# Shaping a minibinder against FliW

The target is FliW, a bacterial flagellar assembly factor. The site is a stretch of beta strands with neighboring loops and a short helical segment, offering aromatic side chains, acidic patches and exposed backbone.

Target sequence: MITIEKKRTEGPVQSPAREGLAPEETGLELHFPAGLLGFEASQHFRLIRDEDLEPYQWMKGLDGEQAFLVIPPGFVVENYNVEISDEDQELLGLENPEDAMVLNIATWHTDETVTVNLKGPIIYNKVTSQARQVIPLNAPDLTLAHPMGN

Starting minibinder, 72 residues: SSEEEILEEIIEALLEEAKDNPRLQKFVERMLKMFKKGELSARQVLSTILRHFEGNDEIAELVREFMDELKQ

Co-folded model of the target and the binder:
């Protein structure tokens, strides 16, 4: 079991490289060998920046019809701690916890609210681009529909 | 294209529904922009709309009709 910790990202004014955001020009391709929960056949996704939606990014399916908005947890909460099993660590190939990058799926609702799934984070290995949507060992302490402020 | 025309019609309807909701307007406008840049397909935009607008039966029905027309 390892713990992945992400701290709140400092303000955007002097943030030339926003932490957790993919390079705009190349995009980052992620491989999910087990797919996403509820979309298990979708294994290949690309992260695409949208300057007008930052810090949200698109995670578009390359072999399906799905696209998701994702956000690094440093823009969502002060501290985000994710306890992952030895199995998830091994499947992600995480030899160093520093290689773990975290993204959370965001949902816009018709009542003007935006919620973020902190209970089922996407974790990828920044060295190999292997990714998994995991249910952390501490999932009971995490929020499924965390409300974003205005 | 036929896909672009269909999507623009749906986006216009969504913007009218969201005229008092600036956050939602921004989200909808960005989907259209991503499609026009070739970064999201029409079907990806429509499926995103369905996932985020589940509580709006009129929009969901319209989107499902257009998804059927887009034939893969």
């Amino acid at each position: 079991m390892i713990t992945i910790e992400k701290k709140r990202t400092e303000g955007p004014v002097q943030s030339p490289a926003r932490e957790g955001l993919a390079p705009e020009e190349t995009g980052l391709e992620l491989h999910f060998p087990a797919g996403l929960l509820g979309f298990e056949a979708s294994q290949h996704f690309r992260l695409i920046r949208d300057e007008d939606l930052e810090p949200y990014q698109w995670m578009k399916g390359l072999d399906g019809e799905q696209a998701f908005l994702v956000i690094p947890p440093g823009f969502v909460v002060e501290n985000y701690n994710v306890e992952i099993s030895d199995e998830d660590q091994e499947l992600l190939g995480l030899e160093n916890p520093e290689d773990a990058m975290v993204l959370n799926i965001a949902t816009w609702h018709t009542d003007e609210t935006v919620t973020v799934n902190l209970k089922g984070p996407i974790i990828y290995n920044k060295v190999t681009s292997q990714a998994r949507q995991v249910i952390p060992l501490n999932a009971p302490d995490l929020t499924l529909a965390h409300p974003m402020g205005n | 294209s036929s896909e672009e025309e269909i999507l623009e019609e749906i986006i216009e309807a969504l913007l009218e529904e969201a005229k008092d909701n600036p956050r939602l307007q921004k989200f909808v406008e960005r989907m259209l922009k991503m499609f026009k840049k070739g970064e999201l397909s029409a079907r990806q935009v429509l499926s995103t709309i369905l996932r985020h607008f589940e509580g709006n039966d009129e929009i969901a029905e319209l989107v499902r009709e257009f998804m059927d027309e887009l034939k893969q």

The binder meets FliW mainly through helices 2 and 3. Each variant is compared with the parent sequence, meaning the best design up to that point. All structures and outcomes here are computed predictions, and none has been tested by experiment.

## Around the target's W108 and T110

What does H52S do in the binder's helix 3?

Prediction: The modelled interaction stays about the same, and the mutation is not kept. H52 rests against target T107 and W108 and hydrogen bonds to the W108 backbone. Serine keeps the bond but gives up the packing. The pose also shifts, with contacts gained and lost around helix 2, so the rearrangement may offset the missing ring.

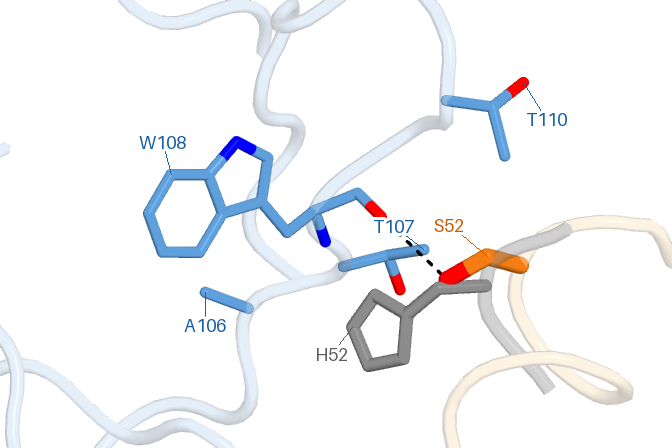
H52S beside target T107, W108 and T110, with the old side chain in gray, the new one in orange and target residues in blue. These views use one predicted model apiece and draw its polar contacts as dashes; the discussion ignores those that don't recur across predictions.

How does F27Y, which adds a hydroxyl to a ring in helix 2, affect binding?

Prediction: This variant is expected to be a weaker binder, so F27 stays. Both rings touch target W58, L69 and W108, although with tyrosine the binder's T48 loses contact with W58. A likely cost is burying a polar group among hydrophobic side chains without a hydrogen-bond partner.

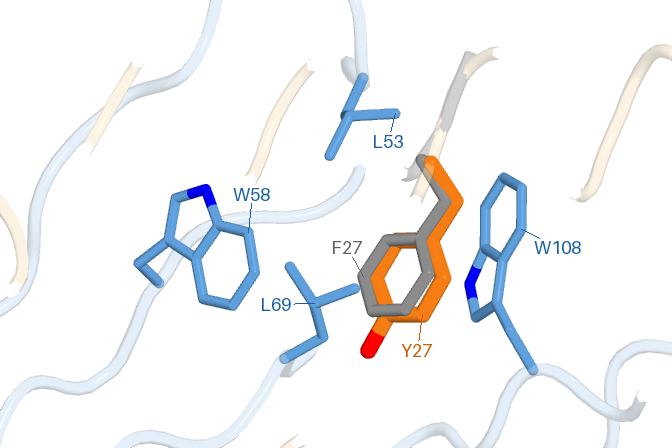
F27Y among target L53, W58, L69 and W108.

What follows from L24E, near the start of helix 2?

Prediction: The mutation is computed to be highly unfavorable and is dropped. L24 lies against target T110, whereas the glutamate variant cannot be placed reliably on FliW. Its negative charge may be poorly tolerated so close to the target's acidic D111 and E112.

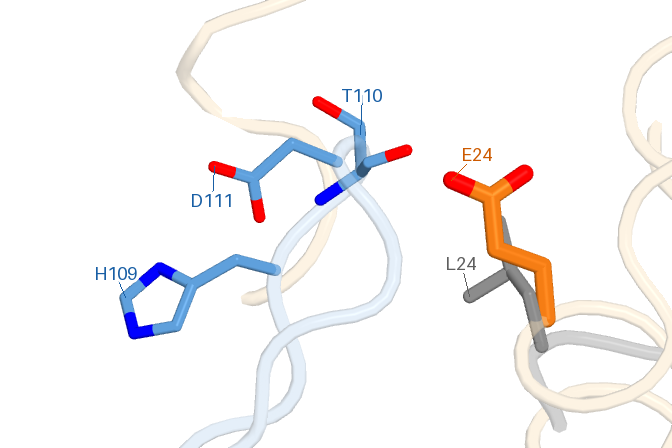
L24E laid onto the parent's pose, near target H109, T110 and D111.

## The target's E65 region and the binder's flanks

What happens with S47N in helix 3?

Prediction: The modelled interaction gets much stronger, and this variant becomes the parent sequence. Asparagine preserves serine's hydrogen bond to the backbone of target E65 and also reaches Q66. Nearby, the binder's Q44 gains a bond to the target's G64 backbone and packs against Q66. The longer polar side chain seems to tighten the fit along this whole segment.

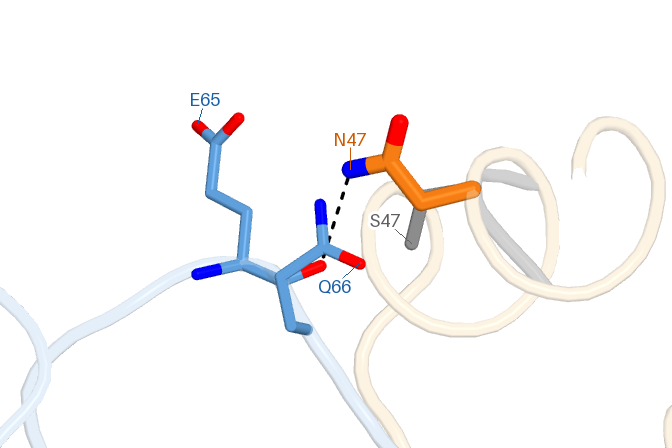
S47N next to target E65 and Q66.

How does M31Q/R43V/R51A, spanning helices 2 and 3, fare?

Prediction: The combination is predicted to diminish binding sharply and is set aside. In the parent, M31 touches target W58, R43 forms a salt bridge with target E65, and R51 hydrogen bonds to target Q66 and the A67 backbone while leaning on F68. No dependable bound arrangement emerges for the variant. Losing both arginines beside an acidic surface could matter, but the effects of the mutations cannot be separated.

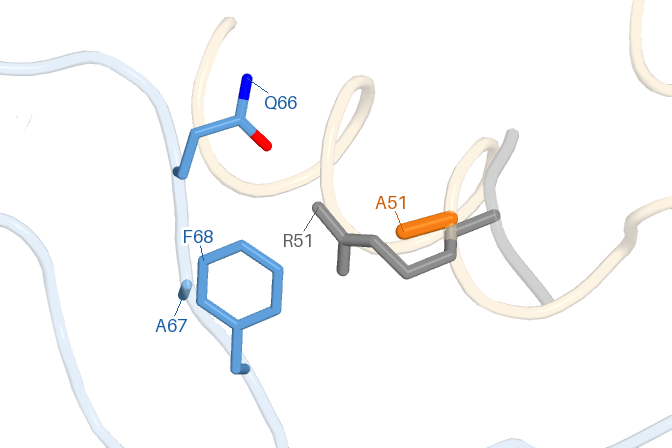
R51A with target Q66, A67 and F68.

What is the effect of Q44T in helix 3?

Prediction: A much weaker binder is expected, and Q44 is retained. Glutamine hydrogen bonds to the backbone of target G61, G64 and Q66 and fits against E65 and Q66. With threonine, the binder's placement becomes uncertain. Threonine is also polar, but its short, branched side chain probably cannot span those backbone groups.

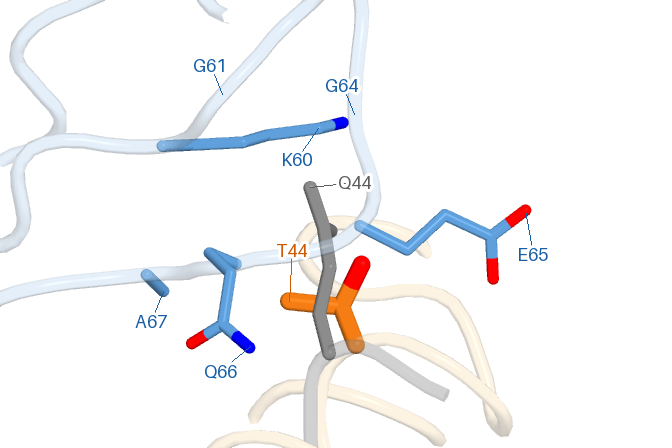
Q44T near target G61, G64, E65 and Q66.

What does N21S change in the loop before helix 2?

Prediction: Binding is computed to be essentially unchanged, and the parent sequence stands. Serine still touches target E112 but lacks asparagine's hydrogen bond to the T110 backbone, and the binder's Q44 stops packing against target Q66. Neither lost contact appears essential here.

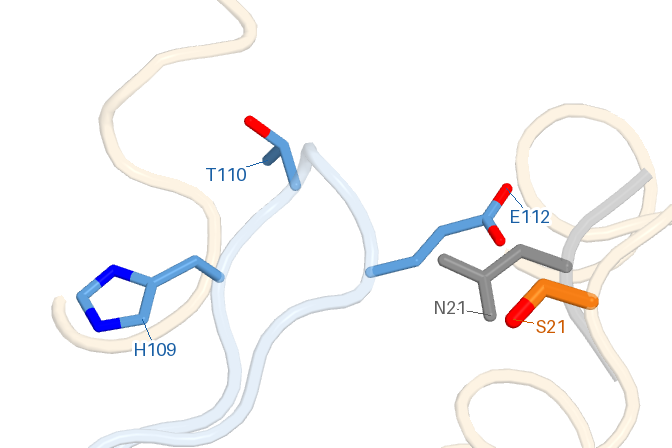
N21S beside target H109, T110 and E112.

How does the design respond to V63I in helix 4?

Prediction: The modelled interaction gets weaker, so valine remains. Neither side chain makes lasting contact with FliW, and the contacts do not explain the result. An effect on the binder's own packing is one possibility.

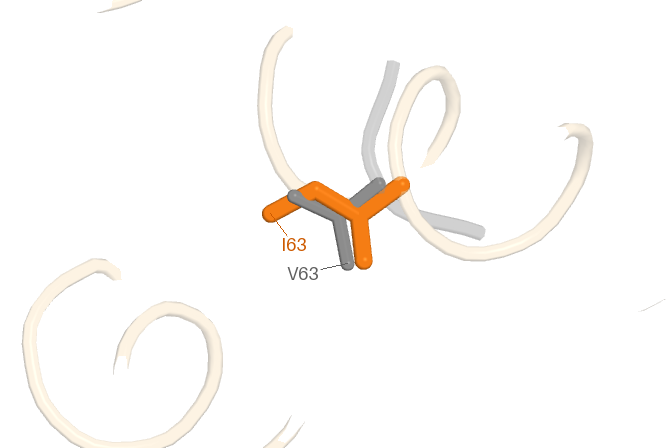
V63I in the binder, with no target residue close enough to be drawn.

## Across the strands bearing W58, F68 and W108

What comes of M31A/T48A/R51Q?

Prediction: Together these mutations are computed to be strongly unfavorable, and none is kept. Both alanines still touch target W58, and Q51 still meets target F68. However, the hydrogen bonds from T48 and R51 to the target's A67 backbone disappear, along with the bond from R51 to Q66. A bond gained between binder R23 and the target's E112 backbone does not make up the difference. The lost polar anchors are a plausible cause, though the smaller side chains may also cover W58 less well.

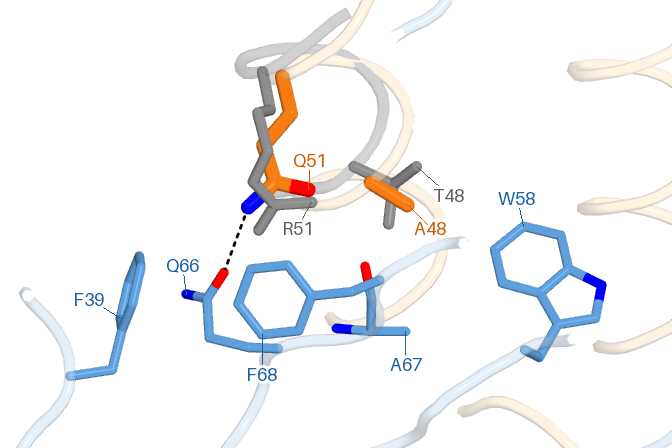
R51Q and T48A facing target W58, Q66, A67 and F68.

What if Q44Y places an aromatic ring in helix 3?

Prediction: This is predicted to diminish binding greatly, and the parent sequence is unchanged. The variant has no clear docking position, whereas glutamine ties into the target backbone at G61, G64 and Q66. Since both a smaller and a larger replacement fare poorly, the site probably depends on glutamine's reach and its amide, which can both donate and accept hydrogen bonds.

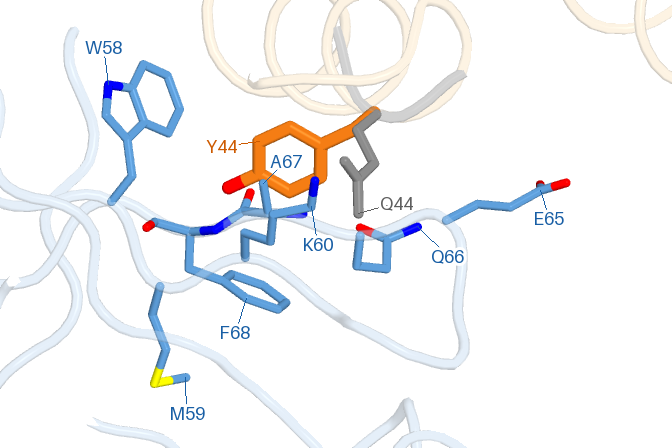
Q44Y laid onto the parent's pose, near target W58, K60, E65 and Q66.

Where does L24N/Q44L/N47S take the design?

Prediction: The variant is expected to be a far weaker binder and is discarded. It yields no trustworthy bound structure. L24N puts a polar group where leucine met target T110, Q44L removes the amide that bonded to the target backbone, and N47S reverses the earlier gain at target Q66. Earlier single mutations make each a suspect, but this variant singles out none.

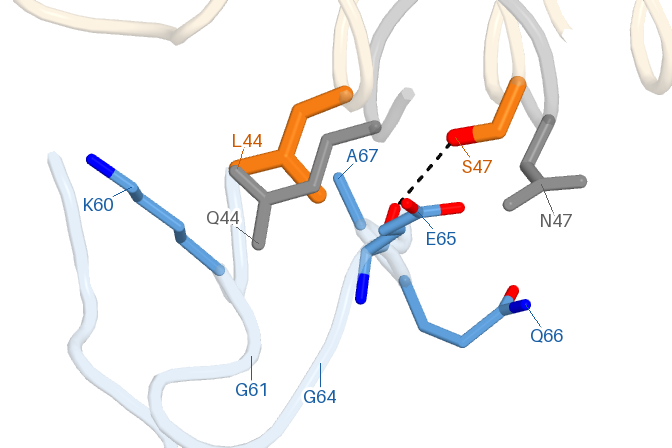
Q44L and N47S by target G61, G64, E65 and Q66.

What does a positive charge do in helix 2, through F27R?

Prediction: Predicted binding weakens, and the mutation is not adopted. Of phenylalanine's target partners W58, L69 and W108, arginine keeps only W108, while adding a hydrogen bond to the E112 backbone. Among other shifts, the binder's K26 lets go of target D52. As with tyrosine, a polar group seems ill suited to this hydrophobic patch.

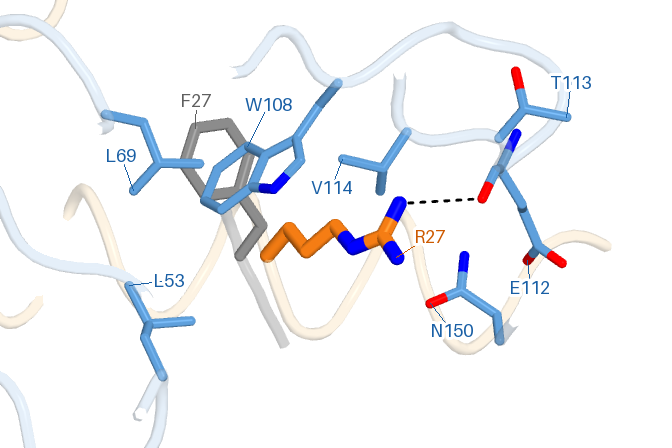
F27R among target L53, L69, W108 and E112.

How does N21D/M34Q/R51F compare with the parent?

Prediction: The set is computed to be very unfavorable and is left behind. No convincing complex is obtained, so the new contacts are unknown. D21 brings a negative charge to a position beside target E112, Q34 is more polar than the methionine that touched target W58, and F51 cannot supply arginine's hydrogen bonds to target Q66 and A67. Any of these could contribute.

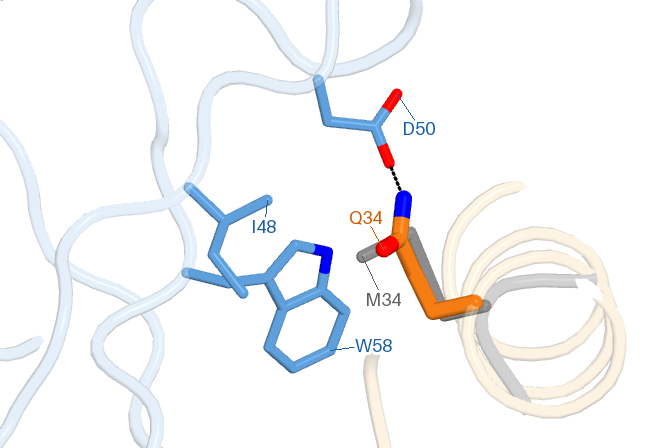
M34Q near target I48, D50 and W58.

What results from L40W, in the loop between helices 2 and 3?

Prediction: The modelled interaction gets far weaker, and L40 stays. Leucine sits against target W58, but with tryptophan the binder finds no well-defined seat. The bulky ring may not fit the available space.

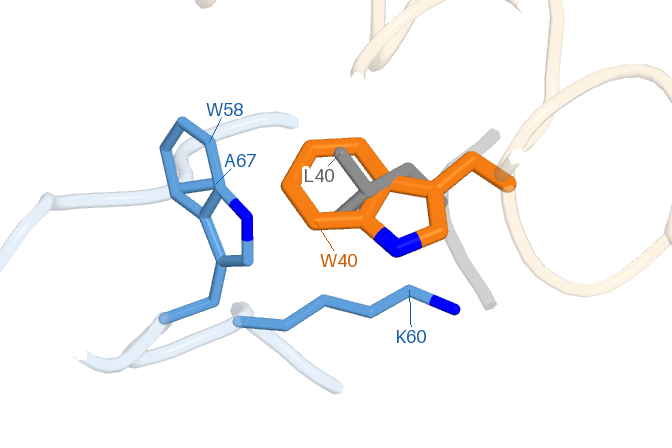
L40W beside target W58, K60 and A67.

## The helix 2 face and the loop after helix 3

What happens when N21S/L24M/R30N alters helix 2 and the loop before it?

Prediction: This combination is predicted to boost binding and becomes the parent sequence. S21 keeps its contact with target E112, while M24 meets target W108 and E112 where leucine met T110. N30 replaces arginine's salt bridges to target D50 and D52 with hydrogen bonds to D50 and W58, still touching L53. The binder's F27 also trades target W58 for L53 and Y56. N21S was neutral alone, which points toward the other mutations without distinguishing between them.

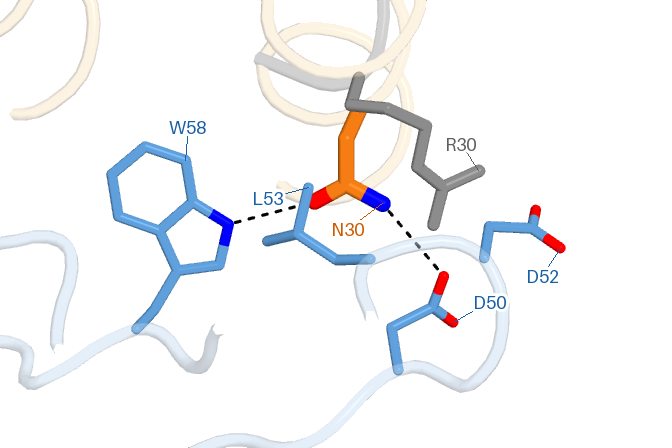
R30N with target D50, D52, L53 and W58.

What does N56D do in the loop after helix 3?

Prediction: The variant is expected to bind about as well as the parent and is not carried forward. Asparagine only grazes target T110, and aspartate has no persistent partner, consistent with a position on the fringe of the interface.

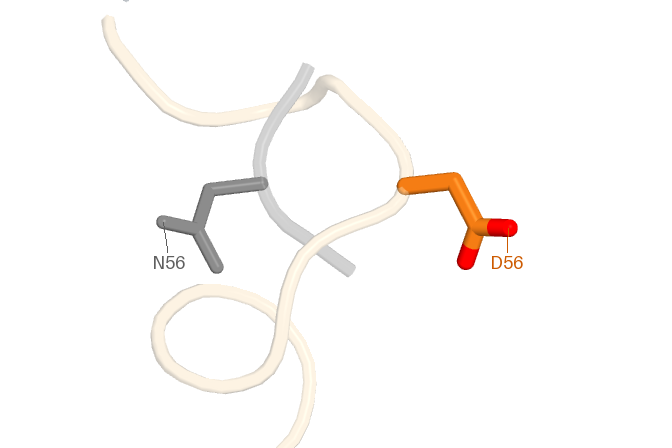
N56D with the old binder laid onto the new pose, and no target residue close enough to be drawn.

How does F27L, exchanging the helix 2 ring for an aliphatic side chain, fare?

Prediction: A stronger binder is expected, and the mutation is kept. In the parent, F27 touches target L53, Y56, L69, W108 and V114. Leucine settles on L69 and W108 and restores contact with W58. The binder's R23 gains packing against target W108 and hydrogen bonding to E112, although M24 loses target E112 and M31 loses target W108. Taken with the tyrosine and arginine variants, this suggests that the position needs a nonpolar side chain, and that fit matters more than aromaticity.

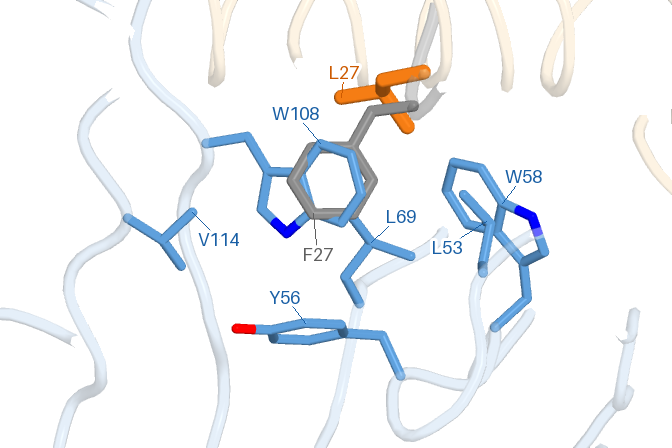
F27L among target L53, Y56, W58, L69, W108 and V114.

## The whole interface

The best design overall carries N21S/L24M/F27L/R30N/S47N. It is expected to be a much stronger binder than the starting design, and its interface is predicted with confidence.

Final sequence: SSEEEILEEIIEALLEEAKDSPRMQKLVENMLKMFKKGELSARQVLNTILRHFEGNDEIAELVREFMDELKQ

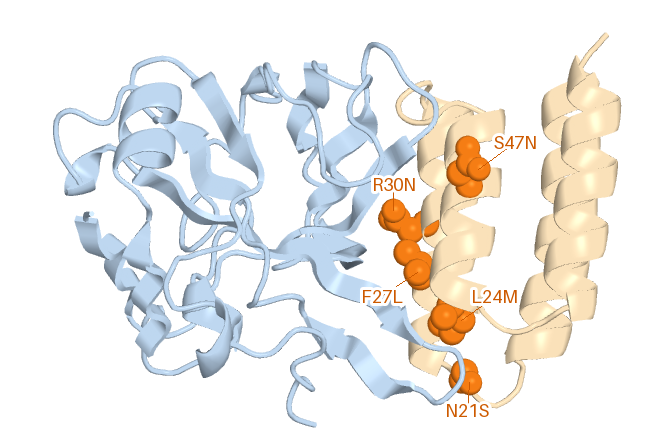
The final complex, with FliW in pale blue, the binder in pale orange and side chains that differ from the start as orange spheres.

The predictions favor a binder that covers FliW's W58, L69 and W108 with moderately sized nonpolar side chains. Leucine is the best residue tried at binder position 27, supported by M24, M31, M34 and L40. Beside this patch, N30 hydrogen bonds to target D50 and W58, though N30 and M24 are favored only as part of a combination.

Along the target's G61 and G64 to A67, the predictions favor polar side chains long enough to reach the backbone. Glutamine at binder position 44 and asparagine at 47 have the clearest support. T48 and R51 add hydrogen bonds and R43 pairs with target E65, but the evidence for these comes from combined mutations.

Binder positions 21 and 52 tolerate serine, and 56 tolerates aspartate. The changes to avoid, according to the predictions, are a polar or charged group at 27, glutamate at 24, tryptophan at 40, replacement of Q44, and stripping several polar contacts from helix 3 at once. Even away from the interface, a conservative mutation such as V63I can be computed as unfavorable.